The target is a nuclease associated modular domain-containing protein from metagenomes.

Target sequence: MGKRLTPAQRERLPKSDFACPARALGAGSYPINDPARVASAKAYYRRKDTKKCKGGKLRICRRAKKFGMLKKDYPGSAGWRKWCK

Starting binder: DDDDDYDELNENIPIHLREILDVPDYVLKLSNPPDRFYTLSKYAESILKRYGYSEDRIDEFLEILAIRMLVSFFDDDPDPPFPEFRKLLK

Backbone model:
């Protein structure tokens, strides 16, 4: 069963597990700690009305590559390769 | 604010494909949490390919699926540091 990350669990995640790490106390934005979160981060990052940060797209794409989401056999990989060029 | 960006995403999906998005509740009972996104994504992709959808349309659908899974099956409440997600829940 998938459970939402609590605020405490989000604060314990390393800064590298966020596309937009926090500069101060508190959790970052757009968690990328698993493939579902990485896909969600991409979806939000492509929306016109969402707040973005410097380097956020790169961090999402690097994590997607680490999880194998750009590989031919992964569902939606063509879209990942196109977006992450 | 009564605007719901989630509804805007749904307006671009044919009704038969919305049934794929509505099925995830019972699929969550069959899959462990780390594998649910992969399993649903493979299933949806195979159906969309069978109906002849382009890679761009499939990519759009899988993005909407990812958002709906976070709203519907993985998150009960919006996370305060994630305000864009809260807009999708209204």
């Amino acid at each position: 069963m998938g459970k939402r990350l609590t605020p405490a669990q989000r604060e314990r995640l390393p800064k590298s597990d966020f596309a937009c790490p926090a500069r101060a106390l508190g959790a970052g934005s757009y968690p990328i700690n698993d493939p579902a979160r990485v896909a969600s981060a991409k979806a939000y990052y492509r929306r016109k009305d969402t707040k973005k940060c410097k380097g956020g797209k790169l961090r999402i794409c690097r994590r997607a590559k680490k999880f194998g989401m750009l590989k031919k056999d992964y569902p939606g990989s063509a879209g990942w390769r196109k977006w992450c060029k | 604010d009564d605007d719901d960006d989630y509804d805007e995403l749904n307006e671009n999906i044919p009704i038969h494909l919305r049934e794929i998005l509505d099925v995830p509740d019972y699929v969550l009972k069959l899959s462990n949490p780390p594998d649910r996104f992969y399993t649903l994504s493979k299933y949806a992709e195979s159906i969309l390919k069978r109906y002849g959808y382009s890679e761009d349309r499939i990519d759009e659908f899988l993005e909407i699926l990812a958002i709906r899974m976070l709203v519907s099956f993985f998150d009960d409440d919006p996370d305060p540091p994630f305000p864009e997600f809260r807009k999708l829940l209204k």

All structures and binding changes here are computed rather than measured, and reflect how a model rates each variant's interface.

## Round 1: E63V, A66F, D79N

In the starting binder, the first baseline, E63 forms salt bridges with target K42 and R46, A66 sits against target A39, and D79 has no steady partner. Predicted affinity decreases, and the variant cannot be placed reliably. Valine gives up the charge pairing and phenylalanine may crowd a spot suited to alanine, so either could be responsible.

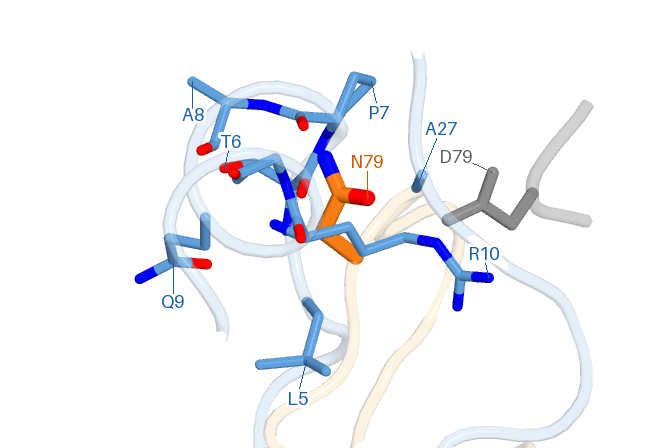
D79N laid onto the baseline pose near target Q9, R10 and E11, with the old side chain gray, the new one orange and target residues blue. Dashes in these pictures mark polar contacts in a single prediction; a bond that most other predictions lack is treated as absent in the text.

## Round 2: D5E, R36Y

Binder D5 makes no lasting contact, while R36 rests on target M1. Predicted binding stays about the same, so the baseline stands. The pose shifts, and neither new side chain engages the target, suggesting that the contact with M1 contributes little.

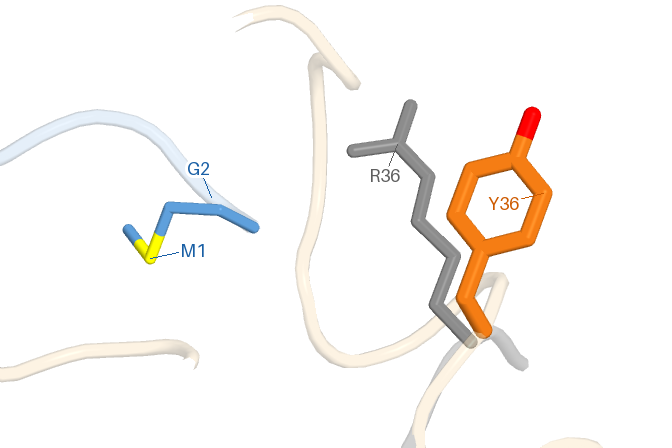
R36Y beside target M1 and G2.

## Round 3: Y38E, D59P, K87D

Binder Y38 lies against target Y74 and P75, D59 pairs with target K42 and R46, and K87 is free of the interface. The variant is predicted to bind worse. No dependable pose emerges, but there are two plausible causes: glutamate removes an aromatic packing surface, and proline both erases a charge and tends to break helices.

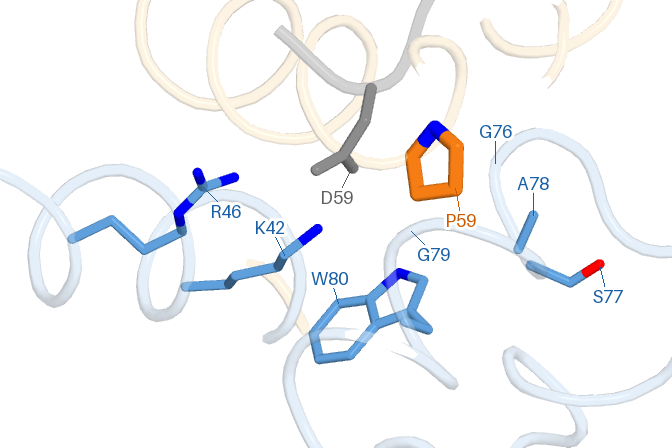
D59P laid onto the baseline pose near target K42, R46 and G79.

## Round 4: S41L, K42I

Binder S41 and K42 both touch target P75 from helix 4. Replacing them is expected to hurt, and the binder's placement becomes uncertain. Hydrophobic side chains might seem natural partners for a proline ring, but these branched ones may fit poorly in the space around it.

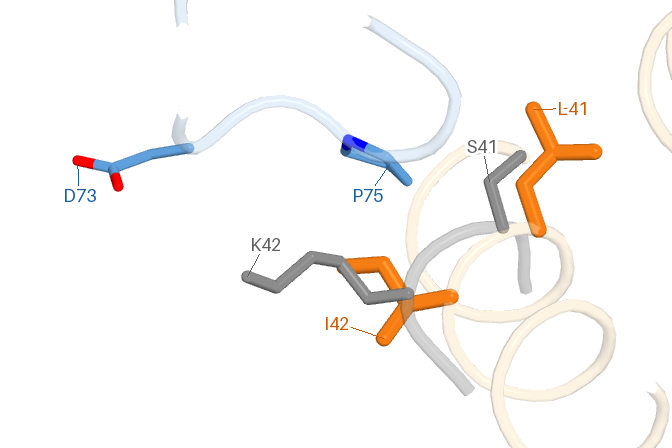
S41L and K42I laid onto the baseline pose beside target D73 and P75.

## Round 5: F37Y, S41W

Binder F37 covers target P35, A36 and A39, and S41 meets target P75. Predicted affinity falls, with no trustworthy pose to inspect. The tyrosine hydroxyl may be unwelcome on that nonpolar patch, or tryptophan may be too large a replacement for serine.

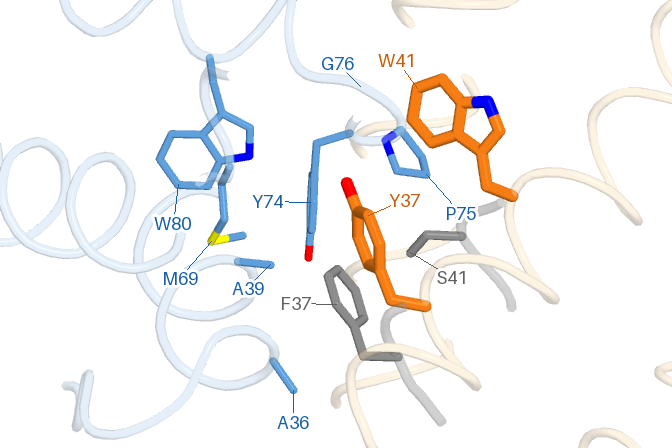
F37Y and S41W near target A36, A39, Y74 and P75.

## Round 6: F74M, F82Y

Binder F74 makes a backbone hydrogen bond with target R4, and F82 leans on target Y44. The pair leaves predicted affinity essentially unchanged and is not kept. In a shifted pose, M74 still hydrogen-bonds to R4, Y82 loses its hold on Y44, and binder L70 picks up target A36. The gain and loss may roughly cancel.

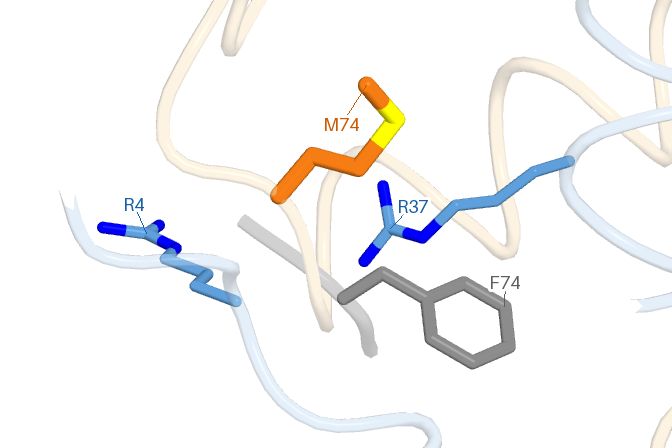
F74M near target R4 and R37, with the old binder laid onto the new pose.

## Round 7: E55F, F82I

Binder E55 contacts target A78, while F82 lies against target Y44. This combination is predicted to bind worse and yields no convincing arrangement. Removing an acid near a basic target could be costly, as could trading the ring at 82 for a shorter, branched side chain.

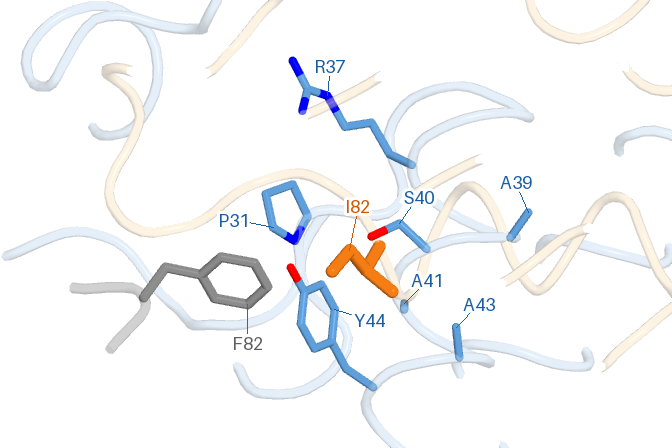
F82I laid onto the baseline pose near target S40, A43 and Y44.

## Round 8: K42V, D59E, F85L

Binder K42 touches target P75, D59 bridges target K42 and R46, and F85 only grazes target Y44. Predicted affinity decreases, and the docking is unresolved. Glutamate preserves the charge at 59, though its extra reach may spoil the geometry. Alternatively, valine, like isoleucine in round 4, branches close to the backbone and may suit binder helix 4 poorly.

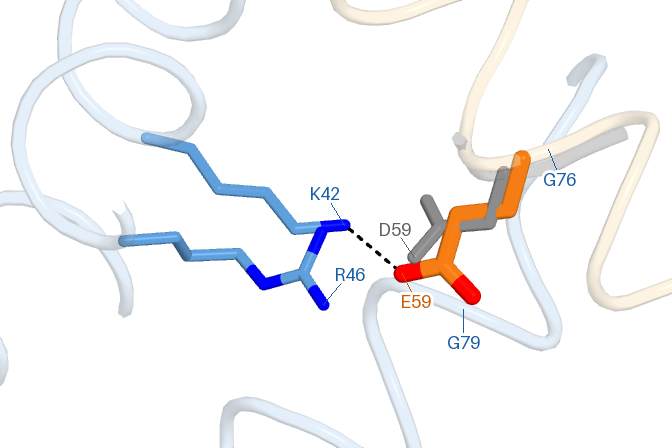
D59E near target K42, R46 and G79.

## Round 9: P33D, I67V

Binder P33 sits in a loop with no steady target contact, and I67 nestles against target A43 and Y44. Predicted affinity increases, making this variant the baseline.

The pose shifts: V67 now touches target S40 and Y44, binder K42 leaves target P75, and D33 finds no partner. A smaller residue at 67 may let helix 5 settle better against the target helix. D33 could also act indirectly, through loop shape or overall charge.

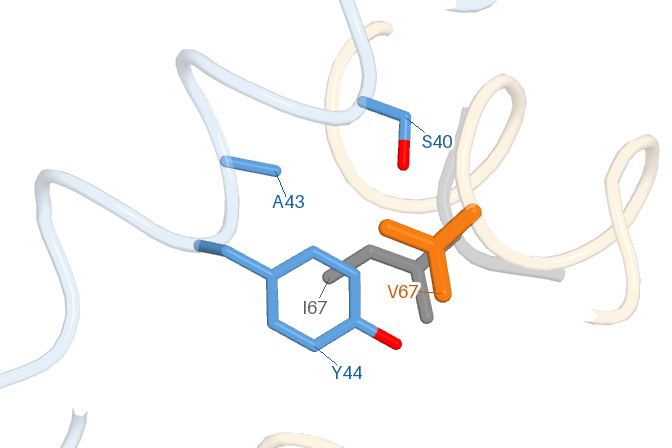
I67V against target S40, A43 and Y44.

## Round 10: E55R, D76S

In the new baseline, binder E55 just brushes target A78, and D76 makes glancing contact with target G26 and A27. The variant is predicted to bind much worse, and its pose is unreliable. Such light contacts do not explain the drop. Electrostatics might, since both substitutions make the binder less negative against a target rich in lysine and arginine.

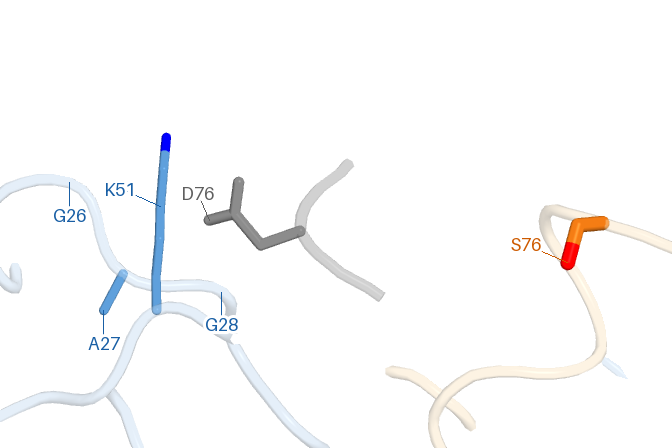
D76S laid onto the baseline pose near target G26, A27 and K51.

## Round 11: S41D, V67A, F73I

Binder S41 rests on target P75, V67 contacts target S40 and Y44, and F73 has no regular target partner. Predicted affinity drops sharply, leaving no well-defined complex. Alanine may be too small to fill the space at 67, aspartate puts a charge against a nonpolar ring, and F73 might support the binder's own fold.

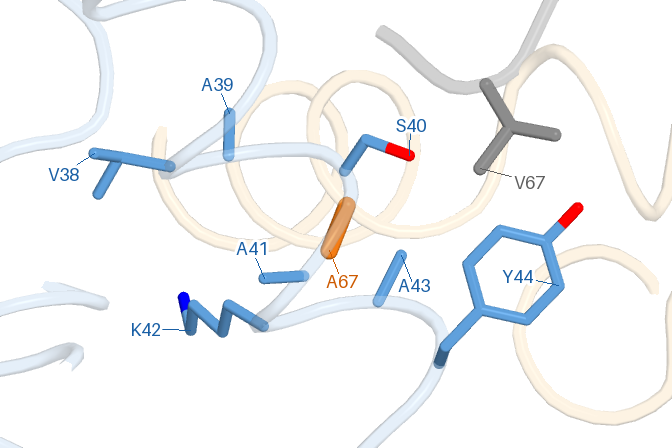
V67A laid onto the baseline pose near target S40, A43 and Y44.

## Round 12: L62F, F74L

Binder L62 touches target P75, and F74, in the current pose, lies against target R10 and P31. Together the substitutions are expected to hurt badly. Without a credible pose, it is unclear whether added bulk at 62 or the loss of the ring at 74 matters more.

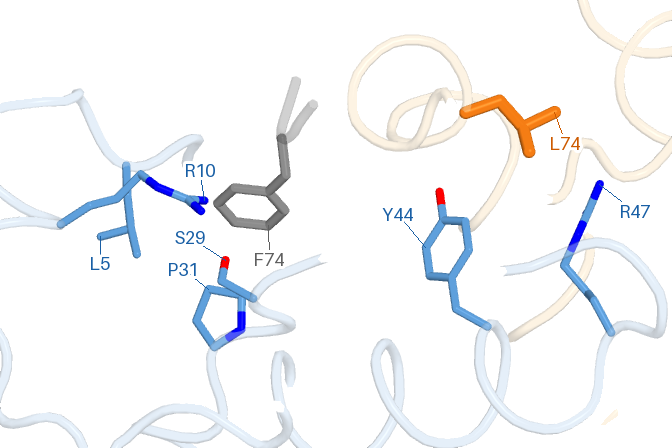
F74L laid onto the baseline pose near target R10, S29 and P31.

## Round 13: E60L, M69F, F74Y

Binder E60 has no steady contact, M69 skims target G2, and F74 meets target R10 and P31. The variant is predicted to bind better, and all three substitutions enter the baseline.

The pose moves again, bringing F69 onto target A36 and Y74 against target D34 and R37, while L60 stays out of contact. Phenylalanine offers a broad surface to the small alanine, and tyrosine combines a ring that can lie along arginine with a hydroxyl suited to aspartate. Either could explain the gain, but neither is tested alone.

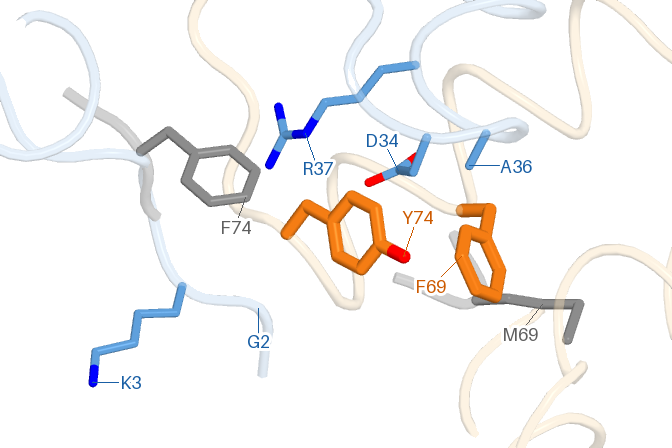
M69F and F74Y near target D34, A36 and R37, with the old binder laid onto the new pose.

## Round 14: L62F, L70I

Binder L62 sits against target P75, and L70 against target A36 and R37. Predicted affinity rises substantially, and this becomes the baseline.

F62 spans target P75 and G76, while I70 keeps the same partners as leucine. Binder K42 regains target P75, and binder D3 forms a salt bridge with target R46 as D59 loses its own. Binder V67 and D75 also give up packing against target S40 and R4, respectively.

An aromatic face plausibly suits the exposed proline and glycine, though I70 may share the credit. L62F also appeared in round 12, so that loss probably reflects F74L or the different background.

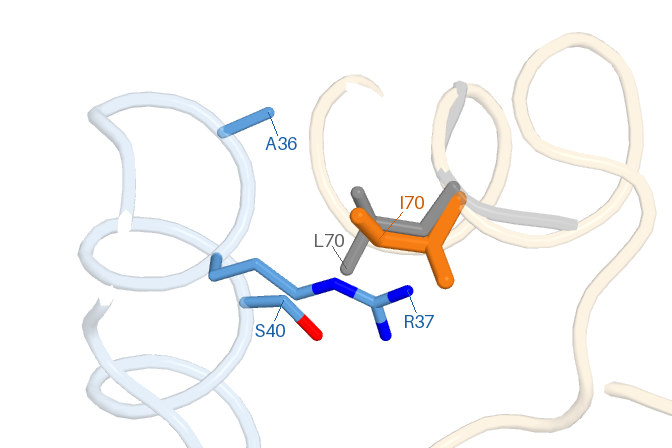
L70I beside target A36, R37 and S40.

## Round 15: S41L, V67I, D75E

Binder S41 contacts target P75, V67 touches target Y44, and D75 holds target R4 through a salt bridge and a backbone hydrogen bond. Predicted affinity decreases, so the baseline is retained.

L41 adds target Y74 and I67 adds target S40 and A43, but E75 scarcely reaches R4. Binder D59 recovers target R46, while binder D1 and D3 lose their contacts with target R46, R47 and K48. The added packing apparently fails to repay the lost charge pairs.

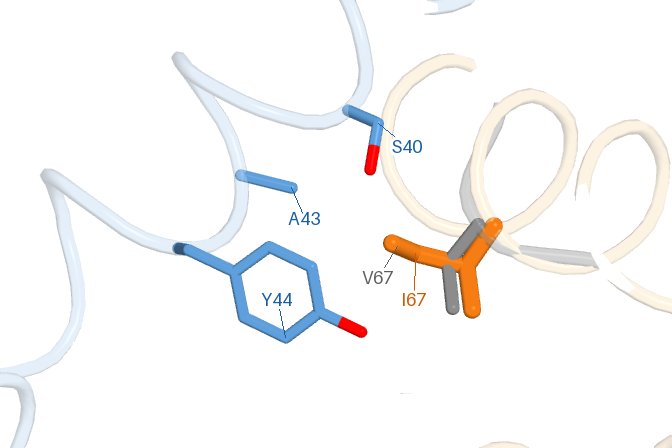
V67I near target S40, A43 and Y44.

## Round 16: D5L, S41L, V67I

Binder D5 has no stable partner, S41 lies on target P75, and V67 on target Y44. This variant is predicted to bind worse and is set aside.

L41 again reaches target Y74, I67 adds target A43, and L5 stays unengaged. Target R46 once more switches from binder D3 to D59. Because D75 is intact this time, suspicion falls on the shared S41L and V67I, whose bulk may nudge the binder out of its best position, although removing the charge at 5 could contribute.

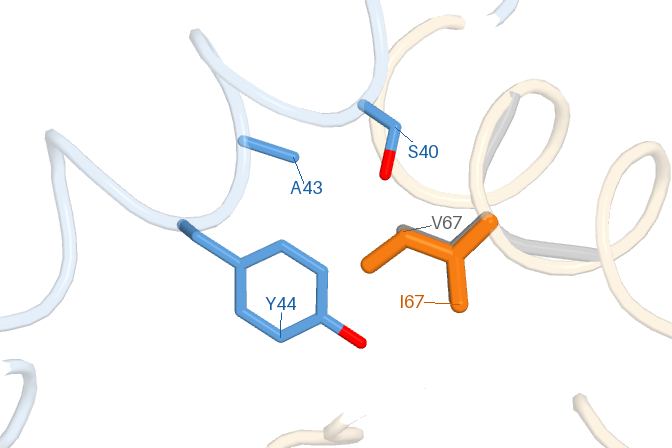
V67I alongside target S40, A43 and Y44.

## What the target wants

The best design comes from round 14 and carries P33D, E60L, L62F, I67V, M69F, L70I and F74Y. It is predicted to bind far better than the start, with a confidently modelled interface.

Final binder: DDDDDYDELNENIPIHLREILDVPDYVLKLSNDPDRFYTLSKYAESILKRYGYSEDRIDLFFEILAVRFIVSFYDDDPDPPFPEFRKLLK

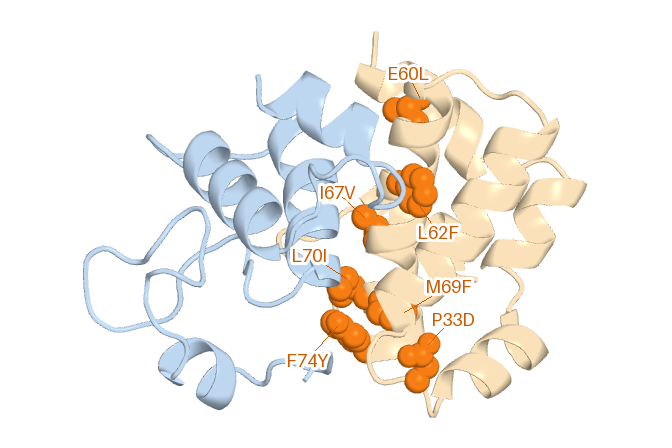
The final complex, with the target pale blue, the binder pale orange and side chains that differ from the start as orange spheres.

The predictions favor a fitted nonpolar center. Binder F37, A66, V67, F69 and I70 cover the target helix from P35 to Y44, with valine the apparent best size at 67. Aromatic Y38 and F62 flank target P75, beside a small S41. Binder Y74 lies against target R37 and hydrogen-bonds to target D34, and F82 rests on target Y44.

Around that center, they favor acids facing the target's basic residues. Binder D59 and E63 engage target K42, E63 and D3 engage R46, and D56 pairs with K82. Binder D1 and D7 meet target K48 and R47, while the loop residues D75, D76 and D79 meet R4, R37 and R10.

The predictions argue against stripping these acids, placing proline in helix 5, enlarging or charging binder position 41, or putting branched side chains at binder position 42. Every round changes several residues together, so these preferences are inferences, but more contact alone clearly does not guarantee better predicted binding.